The target is a DUF1934 domain-containing protein from Alicyclobacillaceae.

Target sequence: MCATVTDAKRVPLRWERREFTDSGTVQHNVDCVEAATWTVKQGRHYLRYEEAEGGTFTTLCLDRQELTLVRHGEVTWNCAFRPGHETASTMHAHGLVFGVRVQTKSFEAEFNQEGGRLALSYRLWLNADSEEVQQEVLVIVMFGNFVNQST

Starting minibinder sequence: MSELVEEWEEQAERLAQFAGEEGREFARRFRRAAANAESDEDFERRSRELRREFVRFVLKNYPRFFR

Modelled complex:
Amino acid sequence: MCATVTDAKRVPLRWERREFTDSGTVQHNVDCVEAATWTVKQGRHYLRYEEAEGGTFTTLCLDRQELTLVRHGEVTWNCAFRPGHETASTMHAHGLVFGVRVQTKSFEAEFNQEGGRLALSYRLWLNADSEEVQQEVLVIVMFGNFVNQST
Amino acid sequence: MSELVEEWEEQAERLAQFAGEEGREFARRFRRAAANAESDEDFERRSRELRREFVRFVLKNYPRFFR
């Protein structure tokens, strides 16, 4: 029996994103997945799932220090969110290609045996002049029992 | 630098393939900027606002590309 290799749990996951632009427009998007595979190794939390829209497969690796996002399929984008740091990456979506810079401003993570929650904020720049901030973004990721605590 | 023009024209054509009329309008505007430009540097200046509009359009209409 290799069940211990699969300390994985299948848990709900919610990815909530709020964005602000220079125009003052706020967008609020919520992505919910019924069954993400959750594995914990050496204090790092791995979550694997197909995104709700379909065709994009995502692995999150997170702890109290950073989030690494690996997406492939319809959207291919590998990005790290490290508090106090700027990270650069490339995103491919439906034949479009974007250079992406992310400056992570805040990062708060909480975990227990039944799930977890991450709150982070970042600035996002896409293929634009380096002096222009394209978006301010707030993200809440919840998984396991935290998903039903949202109000 | 000629790669910059080709890159943006190709991106606009890709958007047109799945974003309909708005994507085709971006492609037309990029082609006009390229046709009017006297150099790659001139194209960069002429297309600067258009590139920002394109990026804003994608962010607004396709937020699921980003997390």
């Amino acid at each position: 029996m290799c069940a211990t290799v699969t300390d994985a749990k299948r848990v709900p996951l919610r990815w909530e994103r709020r964005e602000f632009t220079d125009s003052g427009t706020v967008q609020h998007n919520v992505d919910c997945v019924e069954a993400a595979t959750w594995t914990v190794k050496q204090g790092r939390h791995y979550l694997r799932y197909e995104e709700a829209e379909g065709g994009t497969f995502t692995t999150l690796c997170l702890d109290r220090q950073e989030l690494t996002l690996v997406r492939h399929g319809e959207v291919t984008w590998n990005c790290a969110f490290r508090p106090g740091h700027e990270t650069a990456s490339t995103m491919h979506a439906h034949g479009l290609v974007f250079g992406v810079r992310v400056q992570t401003k805040s990062f708060e993570a909480e975990f227990n045996q039944e799930g977890g929650r991450l709150a982070l904020s970042y600035r996002l720049w896409l293929n634009a002049d380096s002096e222009e901030v394209q978006q301010e973004v707030l993200v809440i990721v919840m998984f396991g029992n935290f998903v039903n605590q949202s109000t | 630098m000629s790669e910059l023009v080709e890159e943006w024209e190709e991106q606009a054509e890709r958007l047109a393939q799945f974003a309909g009329e708005e994507g085709r309008e971006f492609a037309r505007r990029f082609r006009r900027a390229a046709a009017n430009a006297e150099s790659d540097e001139d194209f960069e200046r002429r297309s600067r606002e258009l590139r920002r509009e394109f990026v804003r359009f994608v962010l607004k209409n396709y937020p699921r590309f980003f997390r």

Nothing here was measured: every structure and every effect on binding is a computed prediction.

## Trial 1

The first trial made W8F + R48E + R56E in the binder. W8, in helix 1, had rested against target N127. In helix 3, R48 had formed a salt bridge with target D129, and R56 had grazed E132 and Q134.

Predicted binding was equivalent to that of the starting design, which was retained. None of the new residues held a steady contact, suggesting that the old interactions, salt bridge included, were dispensable.

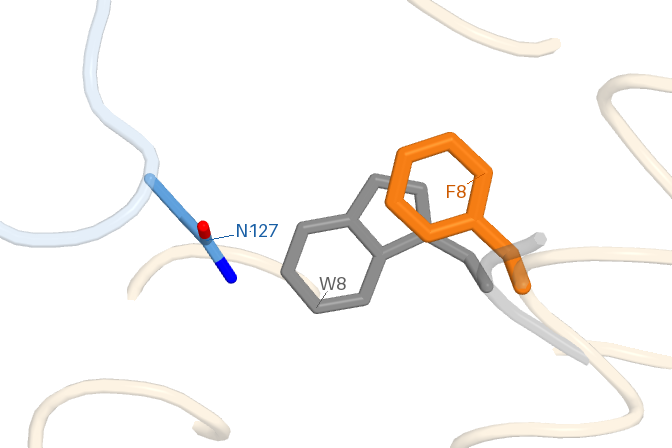
W8F beside target N127, with the old side chain in gray, the new one in orange and the target in blue. Here and below, any dashes link polar atoms that lie close in one sampled model; the text follows the consensus of the predictions, so the two can differ.

## Trial 2

R14K + P63Y + F66Y changed helix 1 and the binder's C-terminal tail. R14 had touched target G95, P63 had touched N29, and F66 had lain against M91 and L126.

The predicted effect on binding was unfavorable, and the substitutions were dropped. K14 still met G95, and Y63 added Q27. Y66 shifted to R17, W77, L124 and Q135, hydrogen bonding to the last. Leaving its greasy partners may have cost more than that bond repaid, though the other substitutions could share the blame.

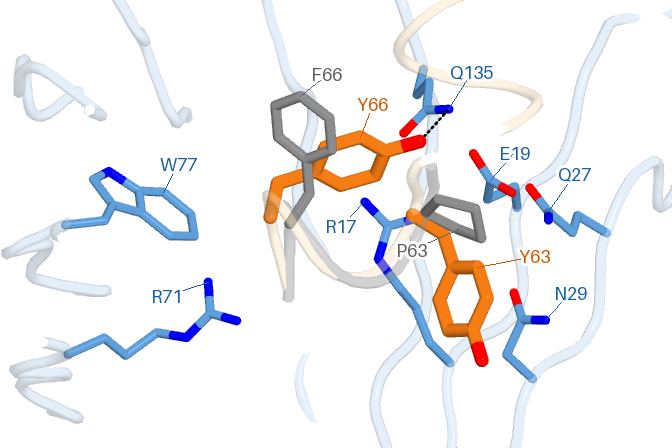
F66Y and P63Y, with target R17, Q27, N29, W77 and Q135 among the residues shown.

## Trial 3

Next came V55L + F66R + R67Y. V55, in helix 3, had contacted target L126 and Q134, and F66 had contacted M91 and L126. R67 had nestled among target W15, L69, R71 and W77, forming salt bridges with D31 and E51.

There was reason to expect weaker binding, so the starting design stayed. L55 reached target F98, while R66 paired with E19 but approached the positive R17. Y67 hydrogen bonded to Y49 but, being neutral, could not replace the salt bridges, a plausible contributor to the decline.

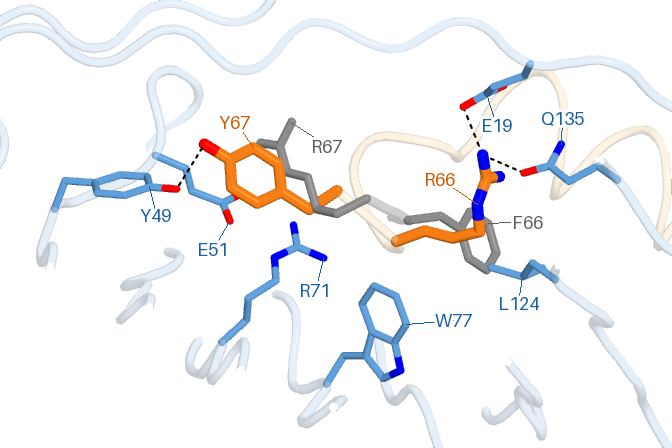
R67Y and F66R near target E19, Y49, E51, R71 and W77.

## Trial 4

In L59D + R64K + F66L, the binder's L59, in helix 3, had lain against target L126 and Q135. R64 had touched E53 and bonded through its backbone to R71, and F66 had met M91 and L126.

The set was predicted to render the binder far less potent and was discarded. No reliable bound arrangement emerged, so new contacts could not be assigned. Placing a charge beside the hydrophobic L126 while shrinking another of its partners may have undermined that patch.

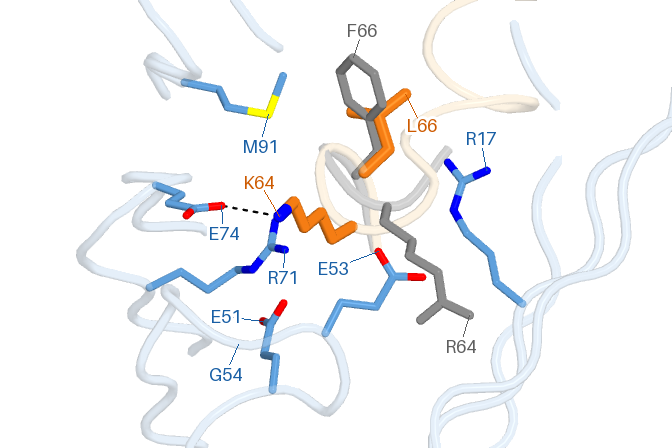
F66L and R64K, shown with target R17, E51, E53, R71 and M91.

## Trial 5

R14F + F18L + R64S altered two helix 1 residues, R14 beside target G95 and F18 against H94 and L96, together with R64 beside target E53.

Against the starting design, the prediction was about equal, and nothing was carried forward. F14 still touched G95, whereas L18 only brushed H94. S64 hydrogen bonded to E53 and kept the backbone bond to R71, so a small polar residue seemed adequate there.

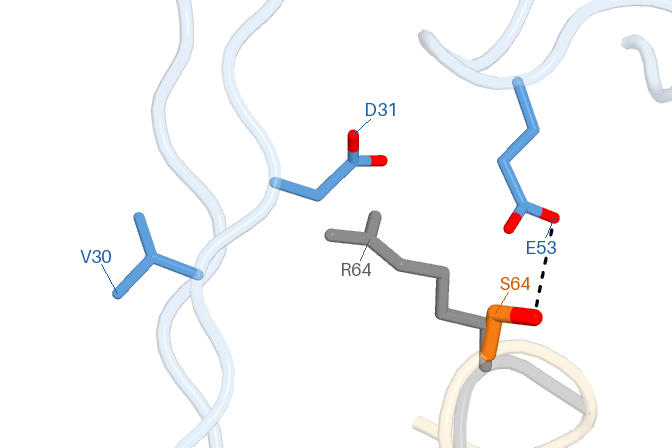
R64S near target V30, D31 and E53.

## Trial 6

R56K was tried alone. The binder's arginine, in helix 3, had made only glancing contact with target E132 and Q134.

Its computed effect on binding was favorable, and this became the best design so far. K56 had no steady target partner, and a few contacts elsewhere faded, so the contacts did not explain the gain.

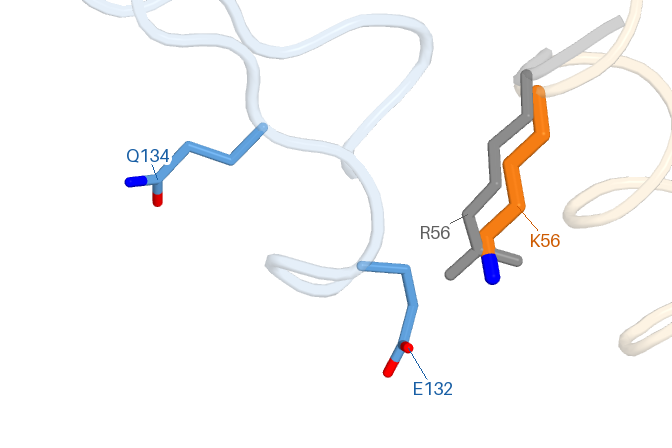
R56K with target E132 and Q134.

## Trial 7

L59F enlarged the binder leucine that sat against target L126 and Q135.

The substitution was expected to weaken binding and was not kept. F59 retained both partners and also reached L124 and Q134. Touching more did not mean fitting better: the rigid ring may have crowded a space that suited leucine.

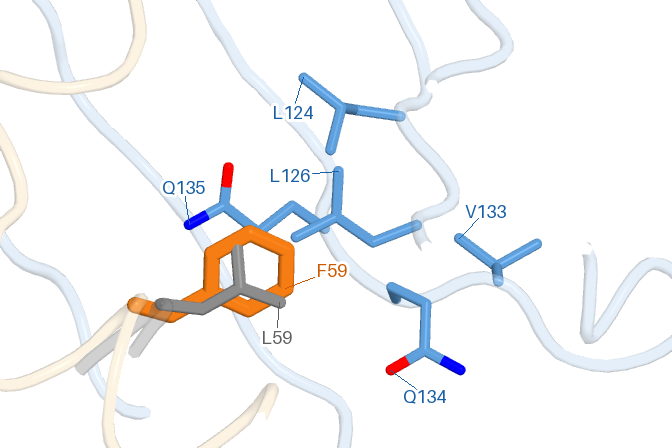
L59F among target L124, L126, V133, Q134 and Q135.

## Trial 8

This trial made F18L + K60R + R64S. In the best design so far, F18 touched target H94, and the backbone of K60 bonded to Q27. R64 now formed salt bridges with target D31 and E53, plus hydrogen bonds to V30 and R71.

The modelled binder was neither more nor less potent, and the set was left behind. L18 still met H94, and R60 kept the Q27 bond, which needed no particular side chain. S64 bonded to E53 and R71, again suggesting that arginine was unnecessary there.

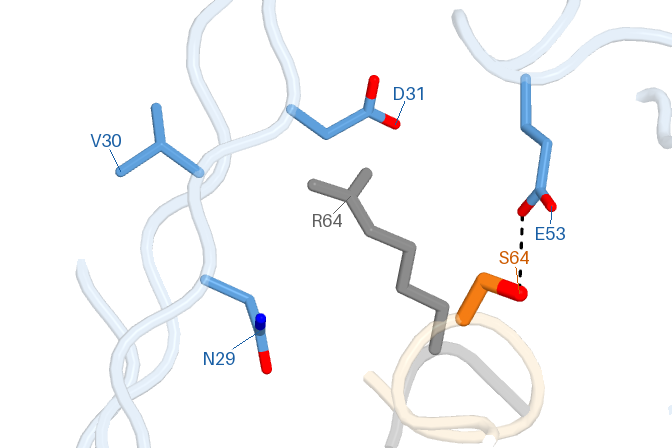
R64S alongside target N29, V30, D31 and E53.

## Trial 9

E7Y + F18L + R64S paired the same changes, at F18 beside target H94 and R64 beside D31 and E53, with one at E7. That helix 1 residue had no steady target contact.

Predicted binding was better than in the best design so far, and all three were carried forward. Y7 hydrogen bonded to the backbone of target V97, while L18 and S64 behaved as before. Since that pair had appeared in two neutral trials, the tyrosine's reach was the likeliest source of the gain, although E7Y was never tested alone.

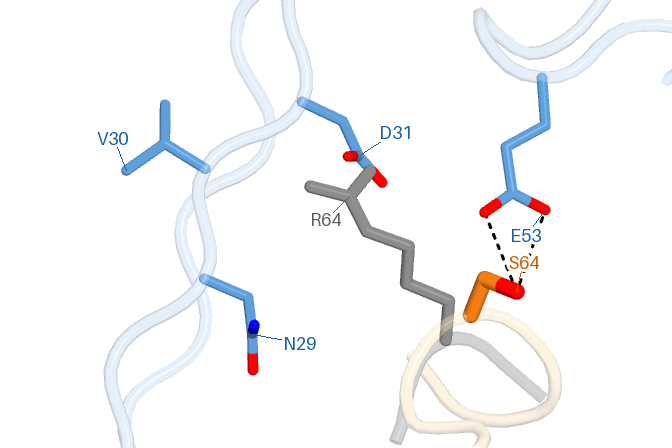
R64S and the surrounding target residues N29, V30, D31 and E53.

## Trial 10

In Y7L + R52K + F54Y, the binder's Y7 had bonded to target V97. In helix 3, R52 had skimmed target E132, and F54 had rested on L96 and F98.

The effect on binding was computed to be unfavorable, and the set was rejected. K52 formed a salt bridge with E132, but L7 lost hold of the target and Y54 kept only F98. Removing the hydroxyl at position 7, or adding one beside a hydrophobic patch, could have been responsible.

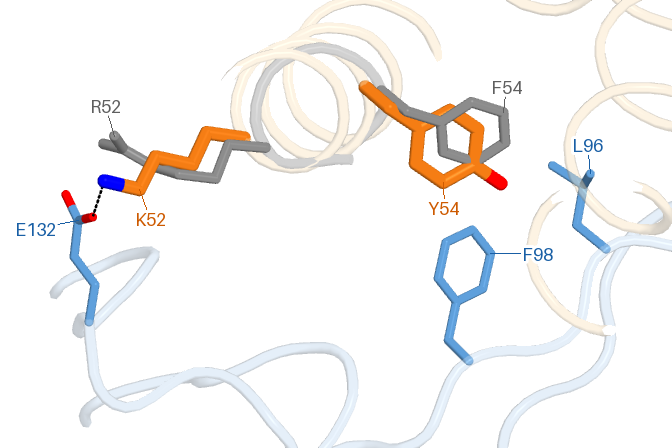
F54Y and R52K with target L96, F98 and E132.

## Trial 11

R14H + R52Y + F65N replaced R14, which touched target G95 and L96, and R52, at the edge of E132. F65, in the tail, had lain against target M91, A93 and H94, its backbone bonded to R71.

There was reason to expect much weaker binding, so none was kept. H14 touched only G95, and Y52 hydrogen bonded to E132. N65 preserved the backbone bond but lost M91 and H94. A small polar amide was probably a poor substitute for the ring on this largely nonpolar surface.

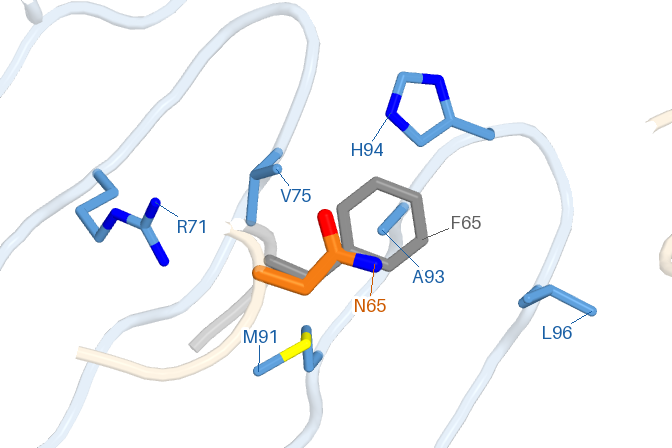
F65N among target R71, V75, M91, A93, H94 and L96.

## Trial 12

The next substitutions were E9L + R14M + V55R. In helix 1, E9 had no steady target contact and R14 met target G95 and L96. V55 touched target L126.

Together they were predicted to make the binder more potent, giving a new best design so far. L9 stayed off the interface, and M14 kept the old contacts. R55 retained L126 while adding a salt bridge to D129 and a hydrogen bond to Q134. Arginine's nonpolar stem and charged tip suited this mixed surface, a plausible but unisolated cause of the gain.

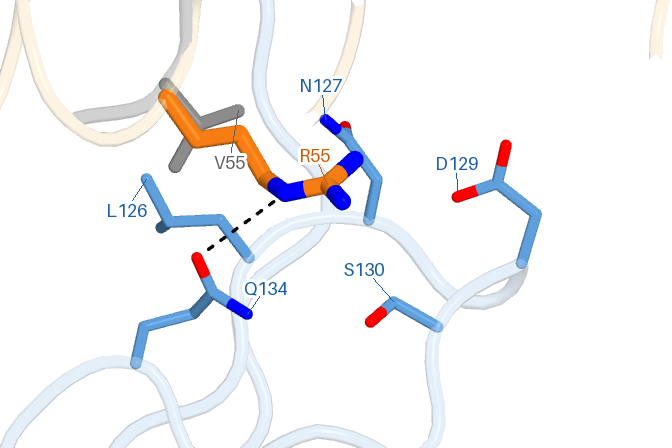
V55R with target L126, N127, D129, S130 and Q134.

## Trial 13

Y7N + L15K + R52M changed Y7, now hydrogen bonded to target V97 and N127, and its helix 1 neighbor L15, which grazed target L96. R52 had formed a salt bridge with target E132.

Predicted binding was far worse than in the best design so far, which stood. Neither N7 nor M52 held a steady contact, and K15 only brushed L96. Asparagine was probably too short to replace tyrosine, but the lost salt bridge and a charge near L96 may also have mattered.

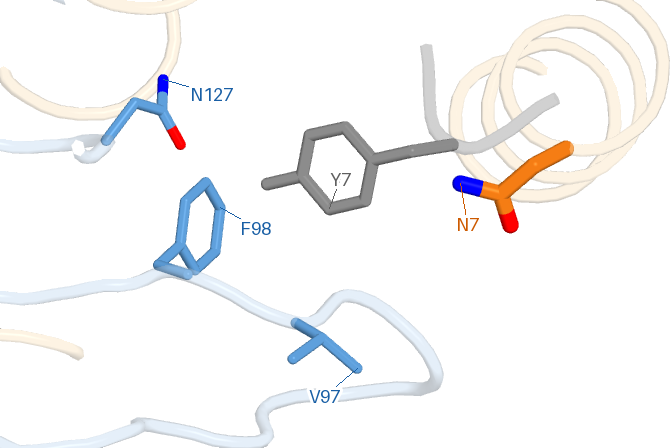
Y7N near target V97, F98 and N127.

## Trial 14

L59E + F65L + R67K replaced L59, against target L126 and Q135, and F65, against M91, A93 and H94. It also changed R67, which paired with target D31 and E51.

The predicted effect was strongly unfavorable, and the set was dropped. E59 hydrogen bonded to Q135 but left L126 and approached the like-charged target E19. L65 traded H94 for V75 and F98, and K67 kept the D31 salt bridge but lost E51. Charge repulsion and lysine's narrower bonding ability were both possible causes.

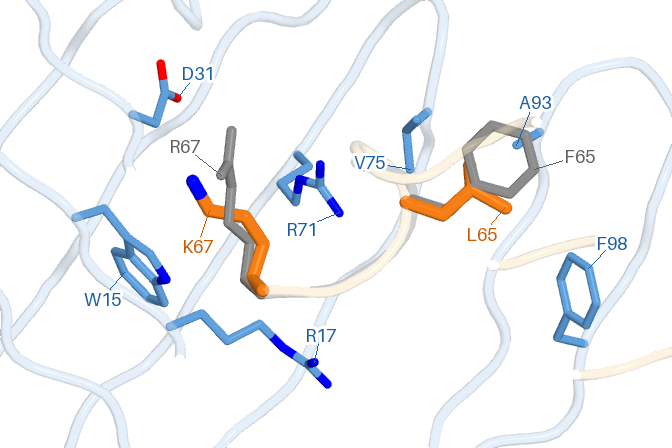
R67K and F65L near target W15, R17, D31, R71, V75, A93 and F98.

## Trial 15

N36E changed a residue in the binder's helix 2 that had no steady target contact.

Binding was expected to be neither stronger nor weaker, and the substitution was not retained. E36 also stayed clear of the target, which probably explained the indifference.

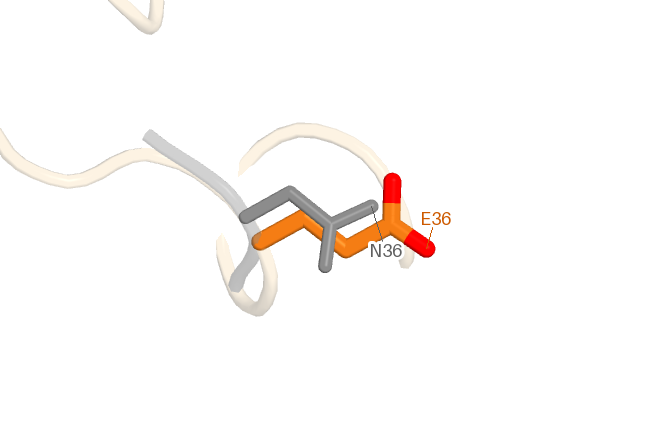
N36E, with no target residue close enough to be shown.

## Trial 16

E10H + R31H + R46M changed one residue in each binder helix, none in steady contact with the target.

The set was predicted to render the binder more potent and was kept. H10 hydrogen bonded to the backbone of target G95, and binder F65 gained contact with V75, while H31 and M46 stayed off the interface. The new bond offered the most direct explanation, though indirect effects of the other two could not be excluded.

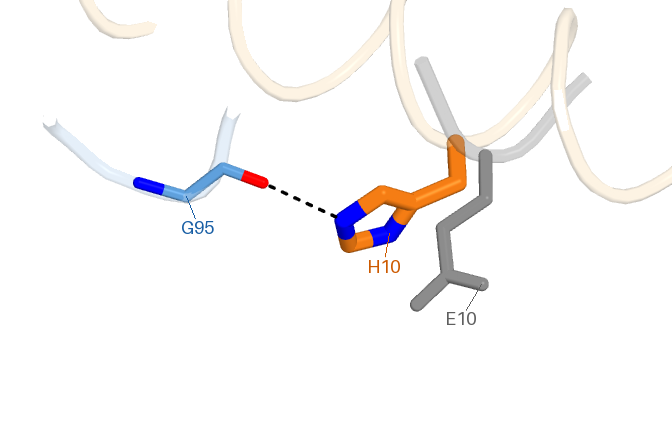
E10H beside target G95.

## What the predictions favored

The best design overall carried E7Y + E9L + E10H + R14M + F18L + R31H + R46M + V55R + R56K + R64S. It had a confidently modelled interface and was predicted to bind far better than the starting design.

Final sequence: MSELVEYWLHQAEMLAQLAGEEGREFARRFHRAAANAESDEDFERMSRELRREFRKFVLKNYPSFFR

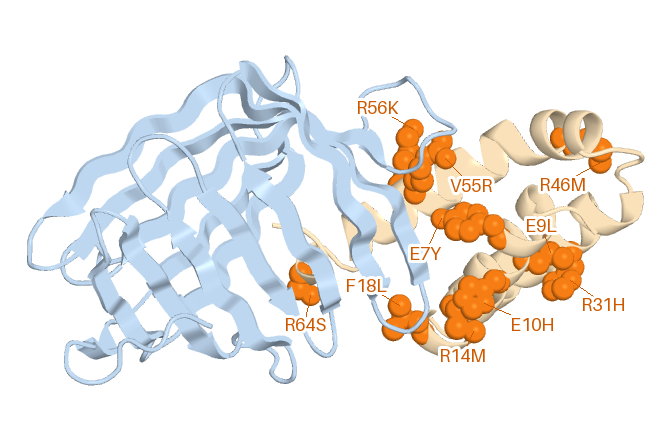
The final complex, with the target in pale blue, the binder in pale orange and the substituted side chains as orange spheres.

Most substitutions came in groups, so these preferences are largely inferences. In the binder's tail, the predictions favored arginine at 67, pairing with target D31 and E51, and phenylalanines at 65 and 66, against the surface around target M91. Serine sufficed at 64.

In helix 3, they favored leucine at 59 against target L126, phenylalanine at 54 against F98, and arginines at 52 and 55 facing E132 and D129. Lysine was preferred at 56, for no evident reason. In helix 1, they favored side chains able to hydrogen bond to the target backbone, with tyrosine at 7 reaching V97 and histidine at 10 reaching G95.

The changes to avoid, on these predictions, were acidic or bulkier residues at binder position 59, shorter residues in place of Y7, and replacements for F65, F66 or R67, even conservative ones.